# Reshaping a minibinder for an ester cyclase

The target is an ester cyclase, or possibly one domain of it: MRMKNVKTMLASLALLCLVSCTDKSAKAVIEEQGKAESVQQAETLDAFYRRYIAAANARDLDAIAGMVSDDVIINGVKKKKEDSVGGFQYILDAVPDYEWKIEDLFTDGERIACRLTDTGTPTKTFLGNEPTGASISITEFASYRVRNGKFIEMWYLIDAAQVKEQLKK

The starting binder has 86 residues: MTYKEKRRIFYELLKVYKNNEGSDPETAYQIMDYFFRFFAKHIAKSDEEFEGFREIFEELIEENKDDPQVQELLKKRLELLKEERQ

The two are predicted to dock like this:
Amino acid sequence: MRMKNVKTMLASLALLCLVSCTDKSAKAVIEEQGKAESVQQAETLDAFYRRYIAAANARDLDAIAGMVSDDVIINGVKKKKEDSVGGFQYILDAVPDYEWKIEDLFTDGERIACRLTDTGTPTKTFLGNEPTGASISITEFASYRVRNGKFIEMWYLIDAAQVKEQLKK
Amino acid sequence: MTYKEKRRIFYELLKVYKNNEGSDPETAYQIMDYFFRFFAKHIAKSDEEFEGFREIFEELIEENKDDPQVQELLKKRLELLKEERQ
């Protein structure tokens, strides 16, 4: 009785020992699977958009340019990637401390919808308003379509009346 | 996400549209359509959530009674939501 159970345990332990002897192999296999999963794991649209906003807040316009298609539709108009990057350059030149905060973010398929709060203190004319030393805090709504890891459509709407109102002396 | 939170988002979007100097109703519609798609995926399966969403759109239709383009698009989306529940 005893030896049969020991052999059964050793066979089960050999399966565990294959996992435990393959603990070095299993660590190598797990490490290899981890590398393979990491290499093959596609970025979610949620992570993609958060990376986009993080790049904007870091003033990394090269990273932003890499995320926009060469041809892009912005608010229904055919534009170039450079037009999107130029929009960021304009904002950051006029409002050097401009920050984008994601308030609500939804992603599904190739679509993104977001509500943001944008803050900053203009030091140059911004959206037709002269600086007054006052800061702005405004709501932005944005929606996007993404294909092949790049924005192909961008829709945005800001509360422009808040900019004008908040910059009054 | 609760019905009240969804309602707040659509009301804020409408406010931002009305406050956007040089307002573009097509841009507002496209953004509303994206939010609608995300919300409707879950709402169409619950009578309570569907009724809450229907109320949001009916309120937005009334708030935009002076903008026939916005009104027409919101009505079309509400009808599509009703058809999808069937």
């Amino acid at each position: 009785m005893r030896m049969k159970n020991v052999k059964t345990m050793l066979a089960s332990l050999a399966l565990l020992c294959l996992v435990s002897c393959t603990d070095k192999s299993a660590k190598a296999v797990i490490e290899e699977q981890g590398k393979a999963e990491s290499v093959q794991q596609a970025e979610t649209l949620d992570a993609f958009y958060r990376r986009y906003i993080a790049a904007a807040n870091a003033r990394d316009l090269d990273a932003i340019a890499g995320m926009v298609s060469d041809d892009v539709i912005i608010n229904g108009v055919k534009k170039k990637k450079e037009d999107s990057v130029g929009g960021f350059q304009y904002i950051l030149d006029a409002v050097p401390d401009y920050e984008w905060k994601i308030e609500d973010l939804f992603t599904d398929g190739e679509r993104i919808a977001c509500r943001l709060t944008d803050t900053g203190t203009p030091t140059k004319t911004f959206l037709g308003n002269e600086p007054t030393g006052a800061s702005i805090s405004i709501t932005e709504f944005a929606s996007y379509r993404v294909r092949n890891g790049k924005f192909i459509e961008m829709w945005y709407l800001i509360d422009a009346a808040q900019v004008k109102e908040q910059l009054k002396k | 996400m609760t019905y009240k939170e969804k309602r707040r988002i659509f009301y804020e979007l409408l406010k931002v549209y009305k406050n956007n100097e040089g307002s573009d109703p097509e841009t507002a519609y496209q953004i509303m359509d994206y939010f609608f798609r995300f919300f409707a995926k879950h709402i169409a399966k619950s009578d309570e959530e569907f009724e809450g969403f229907r109320e949001i759109f009916e309120e937005l239709i009334e708030e935009n009674k002076d903008d026939p383009q916005v009104q027409e698009l919101l009505k079309k989306r509400l009808e599509l939501l009703k058809e999808e529940r069937q």

The site is formed mostly by the target's β-strands. It holds nonpolar side chains, including F106, A113, F141, W155 and L157, alongside the charged D104, D108, R111, R115, E153 and D159. The binder meets it with two helices and the loop between them.

All structures here are computed, and every change in binding is a prediction drawn from the modelled interface rather than a measurement. Each step alters the running best and is compared with it, beginning with the starting binder.

## Step 1: I9R

The binder's I9, in helix 1, rests against target D104 and F106. What happens when it becomes arginine?

Result: Predicted affinity is much lower. R9 forms a salt bridge with target D104, but it leaves F106 and comes close to the positively charged R115. The new ion pair probably cannot make up for lost nonpolar contact and a nearby like charge. The running best keeps I9.

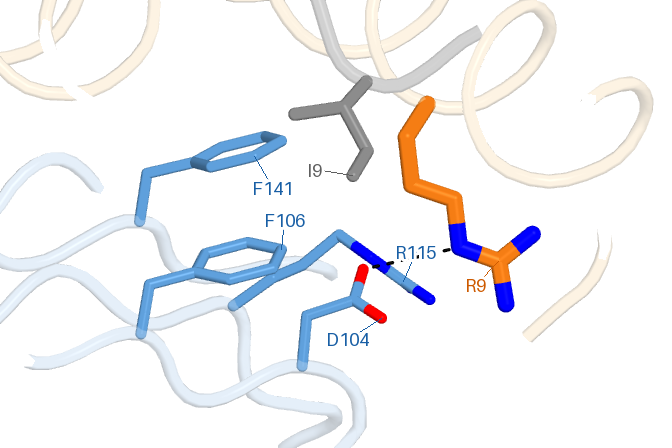
I9R beside target D104, F106, R115 and F141, with the old side chain gray, the new one orange and the target's residues blue. Only one of the repeated predictions is pictured each time, with dashes for its possible hydrogen bonds; the text goes by what most predictions agree on, which may be fewer bonds.

## Step 2: N20V

In the binder's connecting loop, N20 touches target L157 and hydrogen-bonds to the backbone of I158. How does valine fare here?

Result: The variant underperforms in silico by a wide margin and is dropped. V20 still touches target L157, but the hydrogen bond is gone. A branched, nonpolar side chain may suit this loop poorly, and this step cannot separate that effect from the loss of the bond.

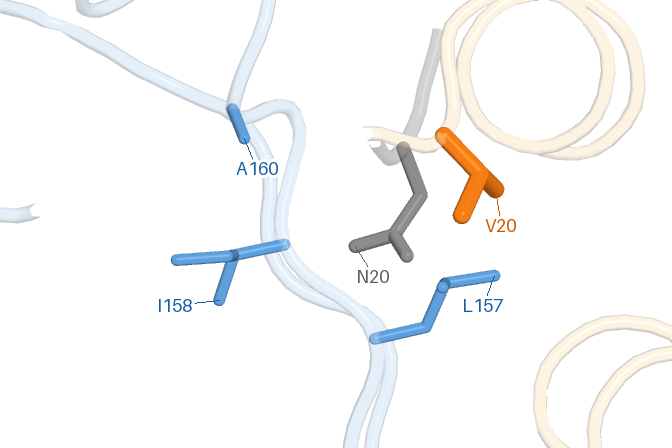
N20V with target L157, I158 and A160.

## Step 3: L13Q and E26H

Binder L13, in helix 1, lies against target F141, while E26, in helix 2, only grazes target W155. What do glutamine and histidine do in their places?

Result: This is a far poorer predicted binder, so neither substitution stays. The complex cannot be modelled reliably, leaving no new contacts to interpret. A polar amide may be a bad partner for the ring of target F141, although E26H could share the blame.

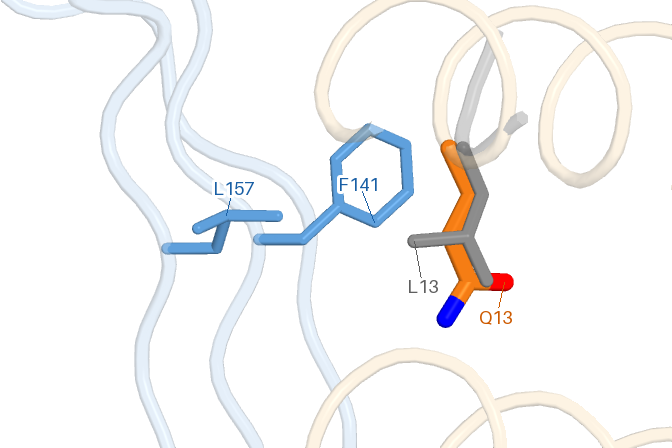
L13Q near target F141 and L157.

## Step 4: E21Y and F39Q

The binder's loop residue E21 has no consistent partner on the target, and F39, in helix 2, meets target F106. How does the design respond to tyrosine at 21 and glutamine at 39?

Result: Predicted affinity is lower, and the pair is set aside. Y21 finds no lasting contact, while Q39 still reaches target F106. Trading an aromatic neighbor of F106 for a polar one is a plausible cost, but neither substitution is tested alone.

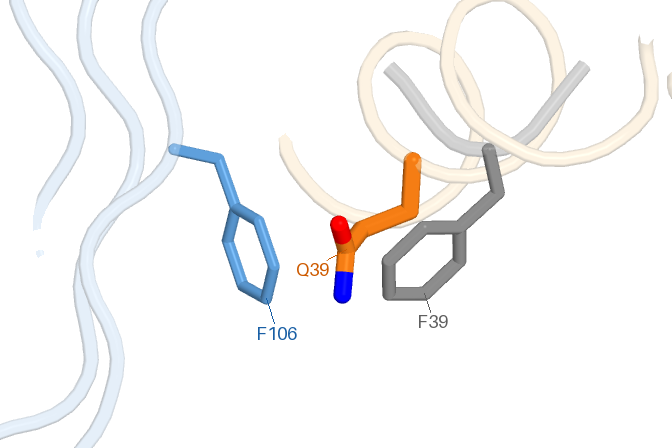
F39Q next to target F106.

## Step 5: Y34F

Y34, in the binder's helix 2, contacts target R111 and S143 and hydrogen-bonds to E153. What follows from removing its hydroxyl group?

Result: Predicted affinity is essentially unchanged. F34 loses the hydrogen bond, keeps its contacts with target R111 and S143, and adds I112 and A113. The bond appears dispensable, or else the extra nonpolar contact offsets it. The running best retains Y34.

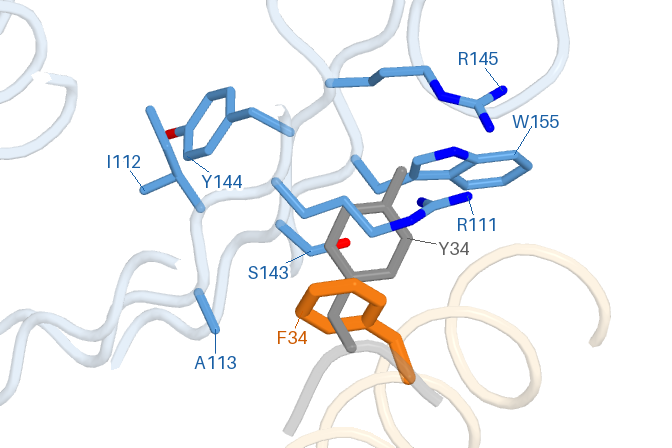
Y34F among target R111, I112, A113, S143, Y144, R145 and W155.

## Step 6: L13F and I31T

Binder L13 and I31, one from each helix, both touch target F141, and I31 also meets W155. What comes of a larger phenylalanine at 13 with a smaller, polar threonine at 31?

Result: The pair underperforms in silico and is not kept. F13 touches target F141 and reaches L157, while T31 keeps F141 but loses W155. The ring may fit less well than leucine, or threonine may cover this nonpolar patch less well than isoleucine.

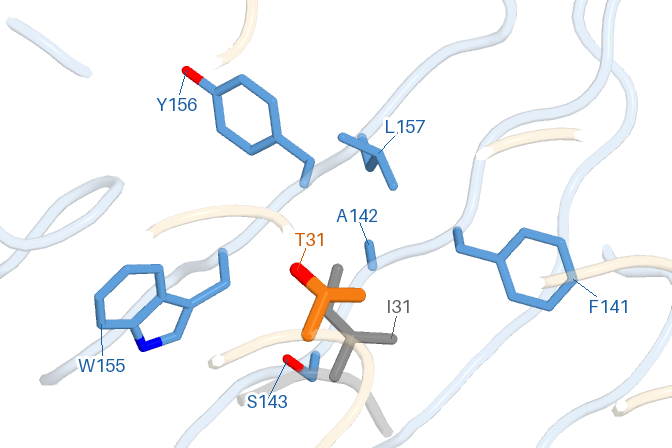
I31T with target F141, A142, S143, W155, Y156 and L157.

## Step 7: I43S

The binder's I43, late in helix 2, makes no regular contact with the target. What does serine do there?

Result: The variant is a better predicted binder and becomes the running best. S43 also stays clear of the target, so its contacts do not explain the gain. Elsewhere, binder R8 no longer sits near the like-charged target R115, though any link to the outcome is uncertain.

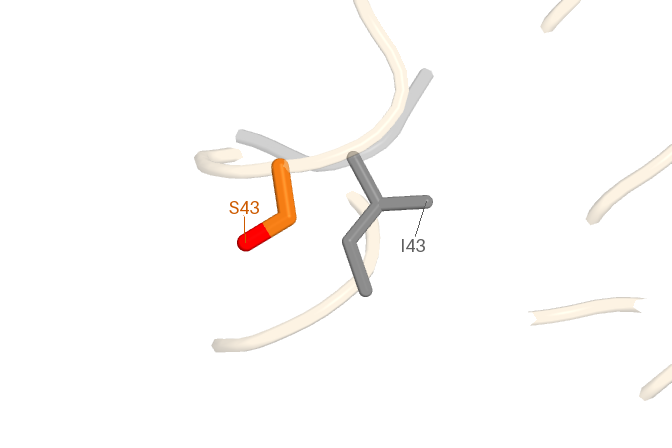
I43S with the old binder laid onto the new pose, and no target residue close enough to draw.

## Step 8: N20S and T27V

Binder N20 touches target L157 and bonds to the I158 backbone, while T27, in helix 2, now meets target N75, W155 and L157. How do serine at 20 and valine at 27 compare?

Result: Predicted affinity is higher, and both substitutions join I43S in the running best. S20 only brushes target L157, I158 and A160, and V27 keeps threonine's partners. Binder N19 gains a backbone hydrogen bond with target A160.

A small serine may let the loop settle where valine could not, and V27 offers a methyl in place of a hydroxyl beside nonpolar residues. Neither can be credited alone, but the N20 hydrogen bond is evidently not essential.

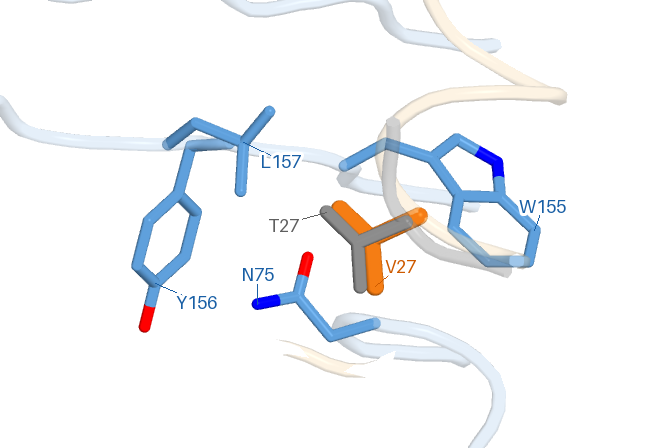
T27V beside target N75, W155, Y156 and L157.

## Step 9: A28L and R37F

In the binder's helix 2, A28 skims target L157, and R37 lies against the like-charged target R111. What is the effect of leucine at 28 and phenylalanine at 37?

Result: The variant performs about the same in silico and is not carried forward. L28 makes only faint contact with target L157. F37 removes the like-charge pairing and touches target D108 and R111. Either both substitutions matter little, or their effects cancel.

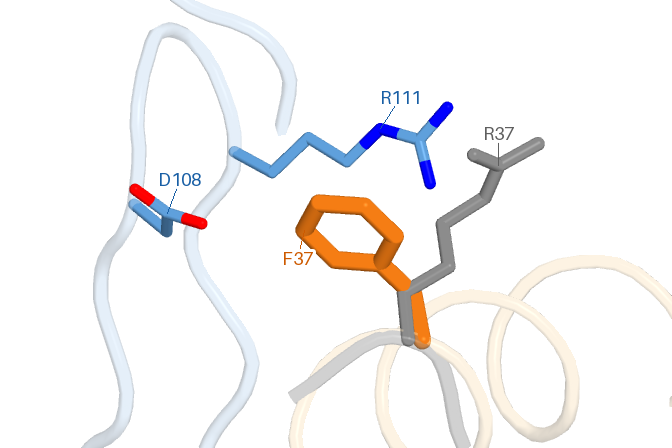
R37F with target D108 and R111.

## Step 10: L13R

Binder L13 still sits against target F141. How does the interface take an arginine at this position?

Result: Predicted affinity is far lower, and no trustworthy arrangement of the complex emerges. Leucine stays. With only one substitution involved, the loss belongs to position 13. A long, charged side chain is probably hard to accommodate where leucine covers the target's aromatic ring.

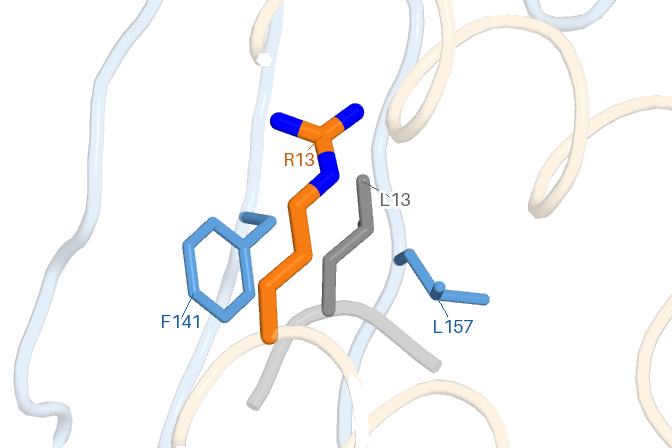
L13R near target F141 and L157.

## Step 11: F35D

F35, in the binder's helix 2, spans target F106, A113, C114 and F141. What happens with aspartate instead?

Result: The design is a poorer predicted binder, so F35 remains. D35 makes only glancing contact with target A113, F141 and S143. Binder V27, Q30 and I31 also lose contact with target L157, W155 and F141, respectively. A short, charged side chain likely leaves this nonpolar surface uncovered and loosens the helix's fit.

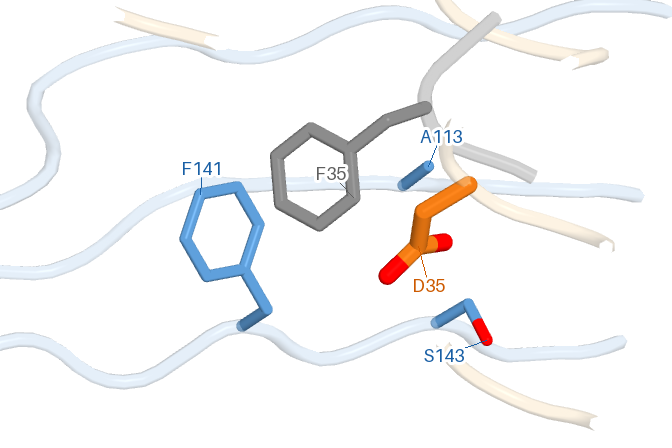
F35D with target A113, F141 and S143, the old binder laid onto the new pose.

## Step 12: V16K and A28Y

Binder V16, in helix 1, nestles among target T139, F141, L157, I158 and D159, while A28 lightly touches target L157. Where do lysine at 16 and tyrosine at 28 lead?

Result: The variant greatly underperforms in silico and is discarded. The binder shifts on the target. K16 forms a salt bridge with target D159 but loses valine's other partners, and Y28 has no stable contact. Lysine may be too long for valine's niche, although the bulky tyrosine could also drive the shift.

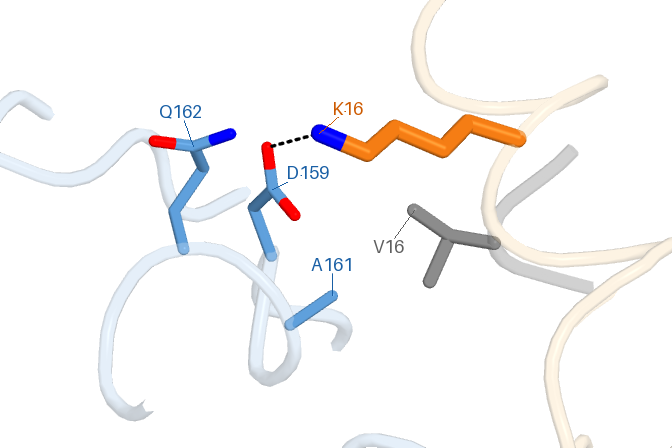
V16K with target D159, A161 and Q162, the old binder laid onto the new pose.

## Step 13: L13A

What if binder L13, the helix 1 neighbor of target F141, is trimmed to alanine?

Result: Predicted affinity is sharply lower, and leucine is retained. A13 still touches target F141, but in helix 2, binder V27, Y34 and R37 lose contact with target L157, Y144 and R111, respectively. Together with the earlier variants, this suggests that position 13 needs leucine's size and shape as well as nonpolar character, perhaps to support both helices.

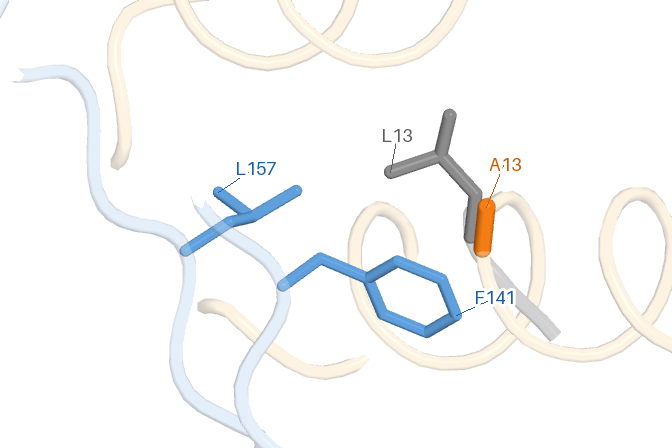
L13A beside target F141 and L157.

## Step 14: F38R and K41R

In the binder's helix 2, F38 lies across target F106, T107, D108, R111, I112 and A113, and K41 forms a salt bridge with target D108. How does arginine at both positions fare?

Result: This makes a poorer predicted binder, and neither substitution is adopted. R41 preserves the salt bridge, but R38 touches only target F106. Losing the ring's broad coverage is the likelier cause, though the two changes are not separated.

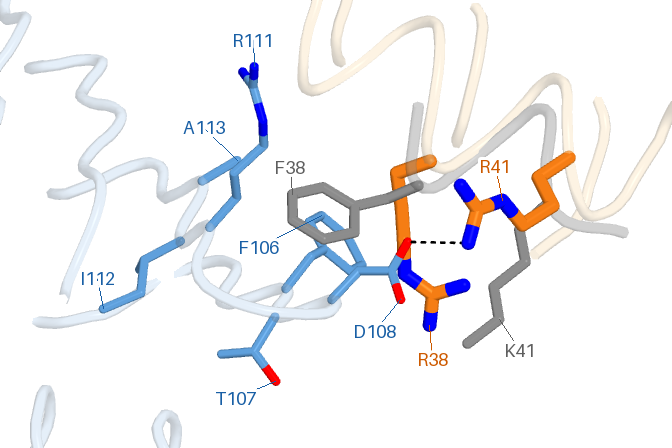
F38R and K41R with target F106, T107, D108, R111, I112 and A113.

## Step 15: I31V and K41F

Binder I31 now contacts target F141, A142, W155, Y156 and L157, while K41 pairs with target D108. What results from valine at 31 and phenylalanine at 41?

Result: Predicted affinity is lower, leaving the running best as it is. V31 keeps target F141, W155 and L157, and its backbone hydrogen-bonds to S143. F41 makes no persistent contact. The lost salt bridge may be responsible, but valine's smaller reach cannot be excluded from this step.

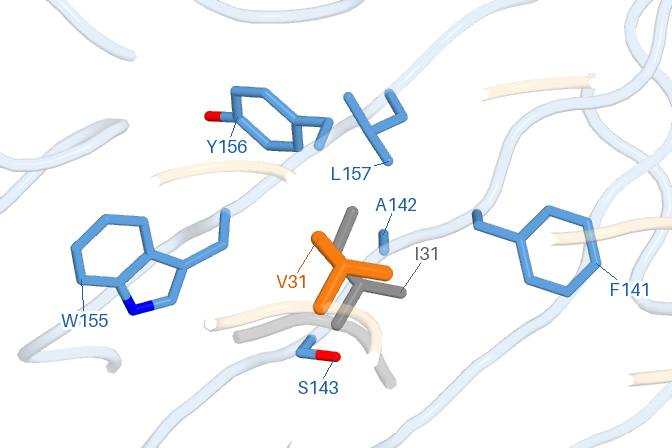
I31V with target F141, A142, S143, W155, Y156 and L157, the old binder laid onto the new pose.

## Step 16: V16I

Binder V16 is surrounded by target T139, F141, L157, I158 and D159. What difference does isoleucine's extra carbon make?

Result: The variant is a much poorer predicted binder, so valine stays. I16 keeps target F141, L157 and D159 but loses T139 and I158. Nearby, binder N19 loses its hydrogen bonds to target D159 and A160. The niche appears tight enough that even a little added bulk may push the end of helix 1 away.

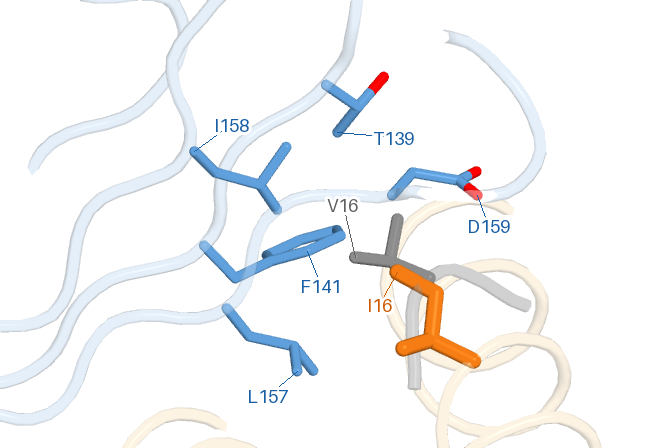
V16I among target T139, F141, L157, I158 and D159.

## Step 17: I31V and Y34R

Binder I31 covers target F141, A142, W155, Y156 and L157. Y34 touches target R111, S143 and Y144 and hydrogen-bonds to E153. How does valine at 31 do alongside arginine at 34?

Result: The pair outperforms the running best in silico, and both substitutions are kept. V31 holds its predecessor's partners except target A142. R34 gives up tyrosine's contacts and lies against target W155, where its positive charge could interact favorably with the aromatic ring. Binder E12 gains a hydrogen bond to target T139, while N19 loses its bond to target D159.

I31V appears in both this step and step 15, so its companion substitution seems to make the difference. Y34R is not tested alone, however.

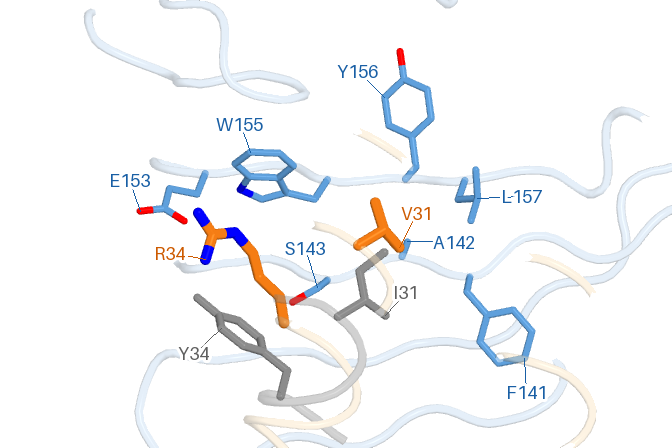
I31V and Y34R with target F141, A142, S143, E153, W155, Y156 and L157.

## The final design: N20S, T27V, I31V, Y34R and I43S

The design from step 17 is the best overall. Its predicted affinity is far higher than the starting binder's, and its interface is modelled with confidence.

Its sequence is: MTYKEKRRIFYELLKVYKNSEGSDPEVAYQVMDRFFRFFAKHSAKSDEEFEGFREIFEELIEENKDDPQVQELLKKRLELLKEERQ

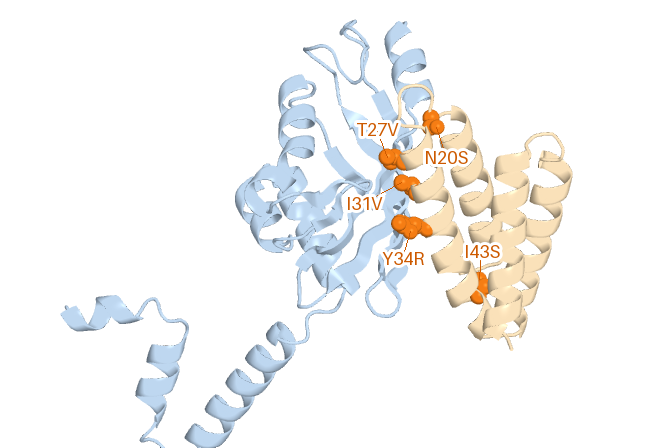
The whole final complex, with the target pale blue, the binder pale orange and the side chains that differ from the start as orange spheres.

## What this target wants from a binder

The predictions favor close-fitting nonpolar side chains over the target's strands. In binder helix 1, that means isoleucine at 9 against target F106, leucine at 13 against F141, and valine at 16 between F141 and L157. Each has direct support from a single substitution.

In binder helix 2, they favor phenylalanine at 35 over target A113 and F141. On less direct evidence, they also favor phenylalanines at 38 and 39 near target F106, and valine or isoleucine at 31 by target W155.

Polar contacts surround this core. In the final model, binder E12, E21 and K45 form salt bridges with target R115, K164 and D108, respectively, and the backbone of binder N19 bonds to target A161. Binder position 34 accepts an aromatic ring or, alongside V31, arginine. Serine is favored at 43 and, together with V27, at 20.

The predictions argue against charged residues in the nonpolar core, even when they gain a salt bridge. They also disfavor shrinking binder L13, enlarging V16, or placing valine at loop position 20.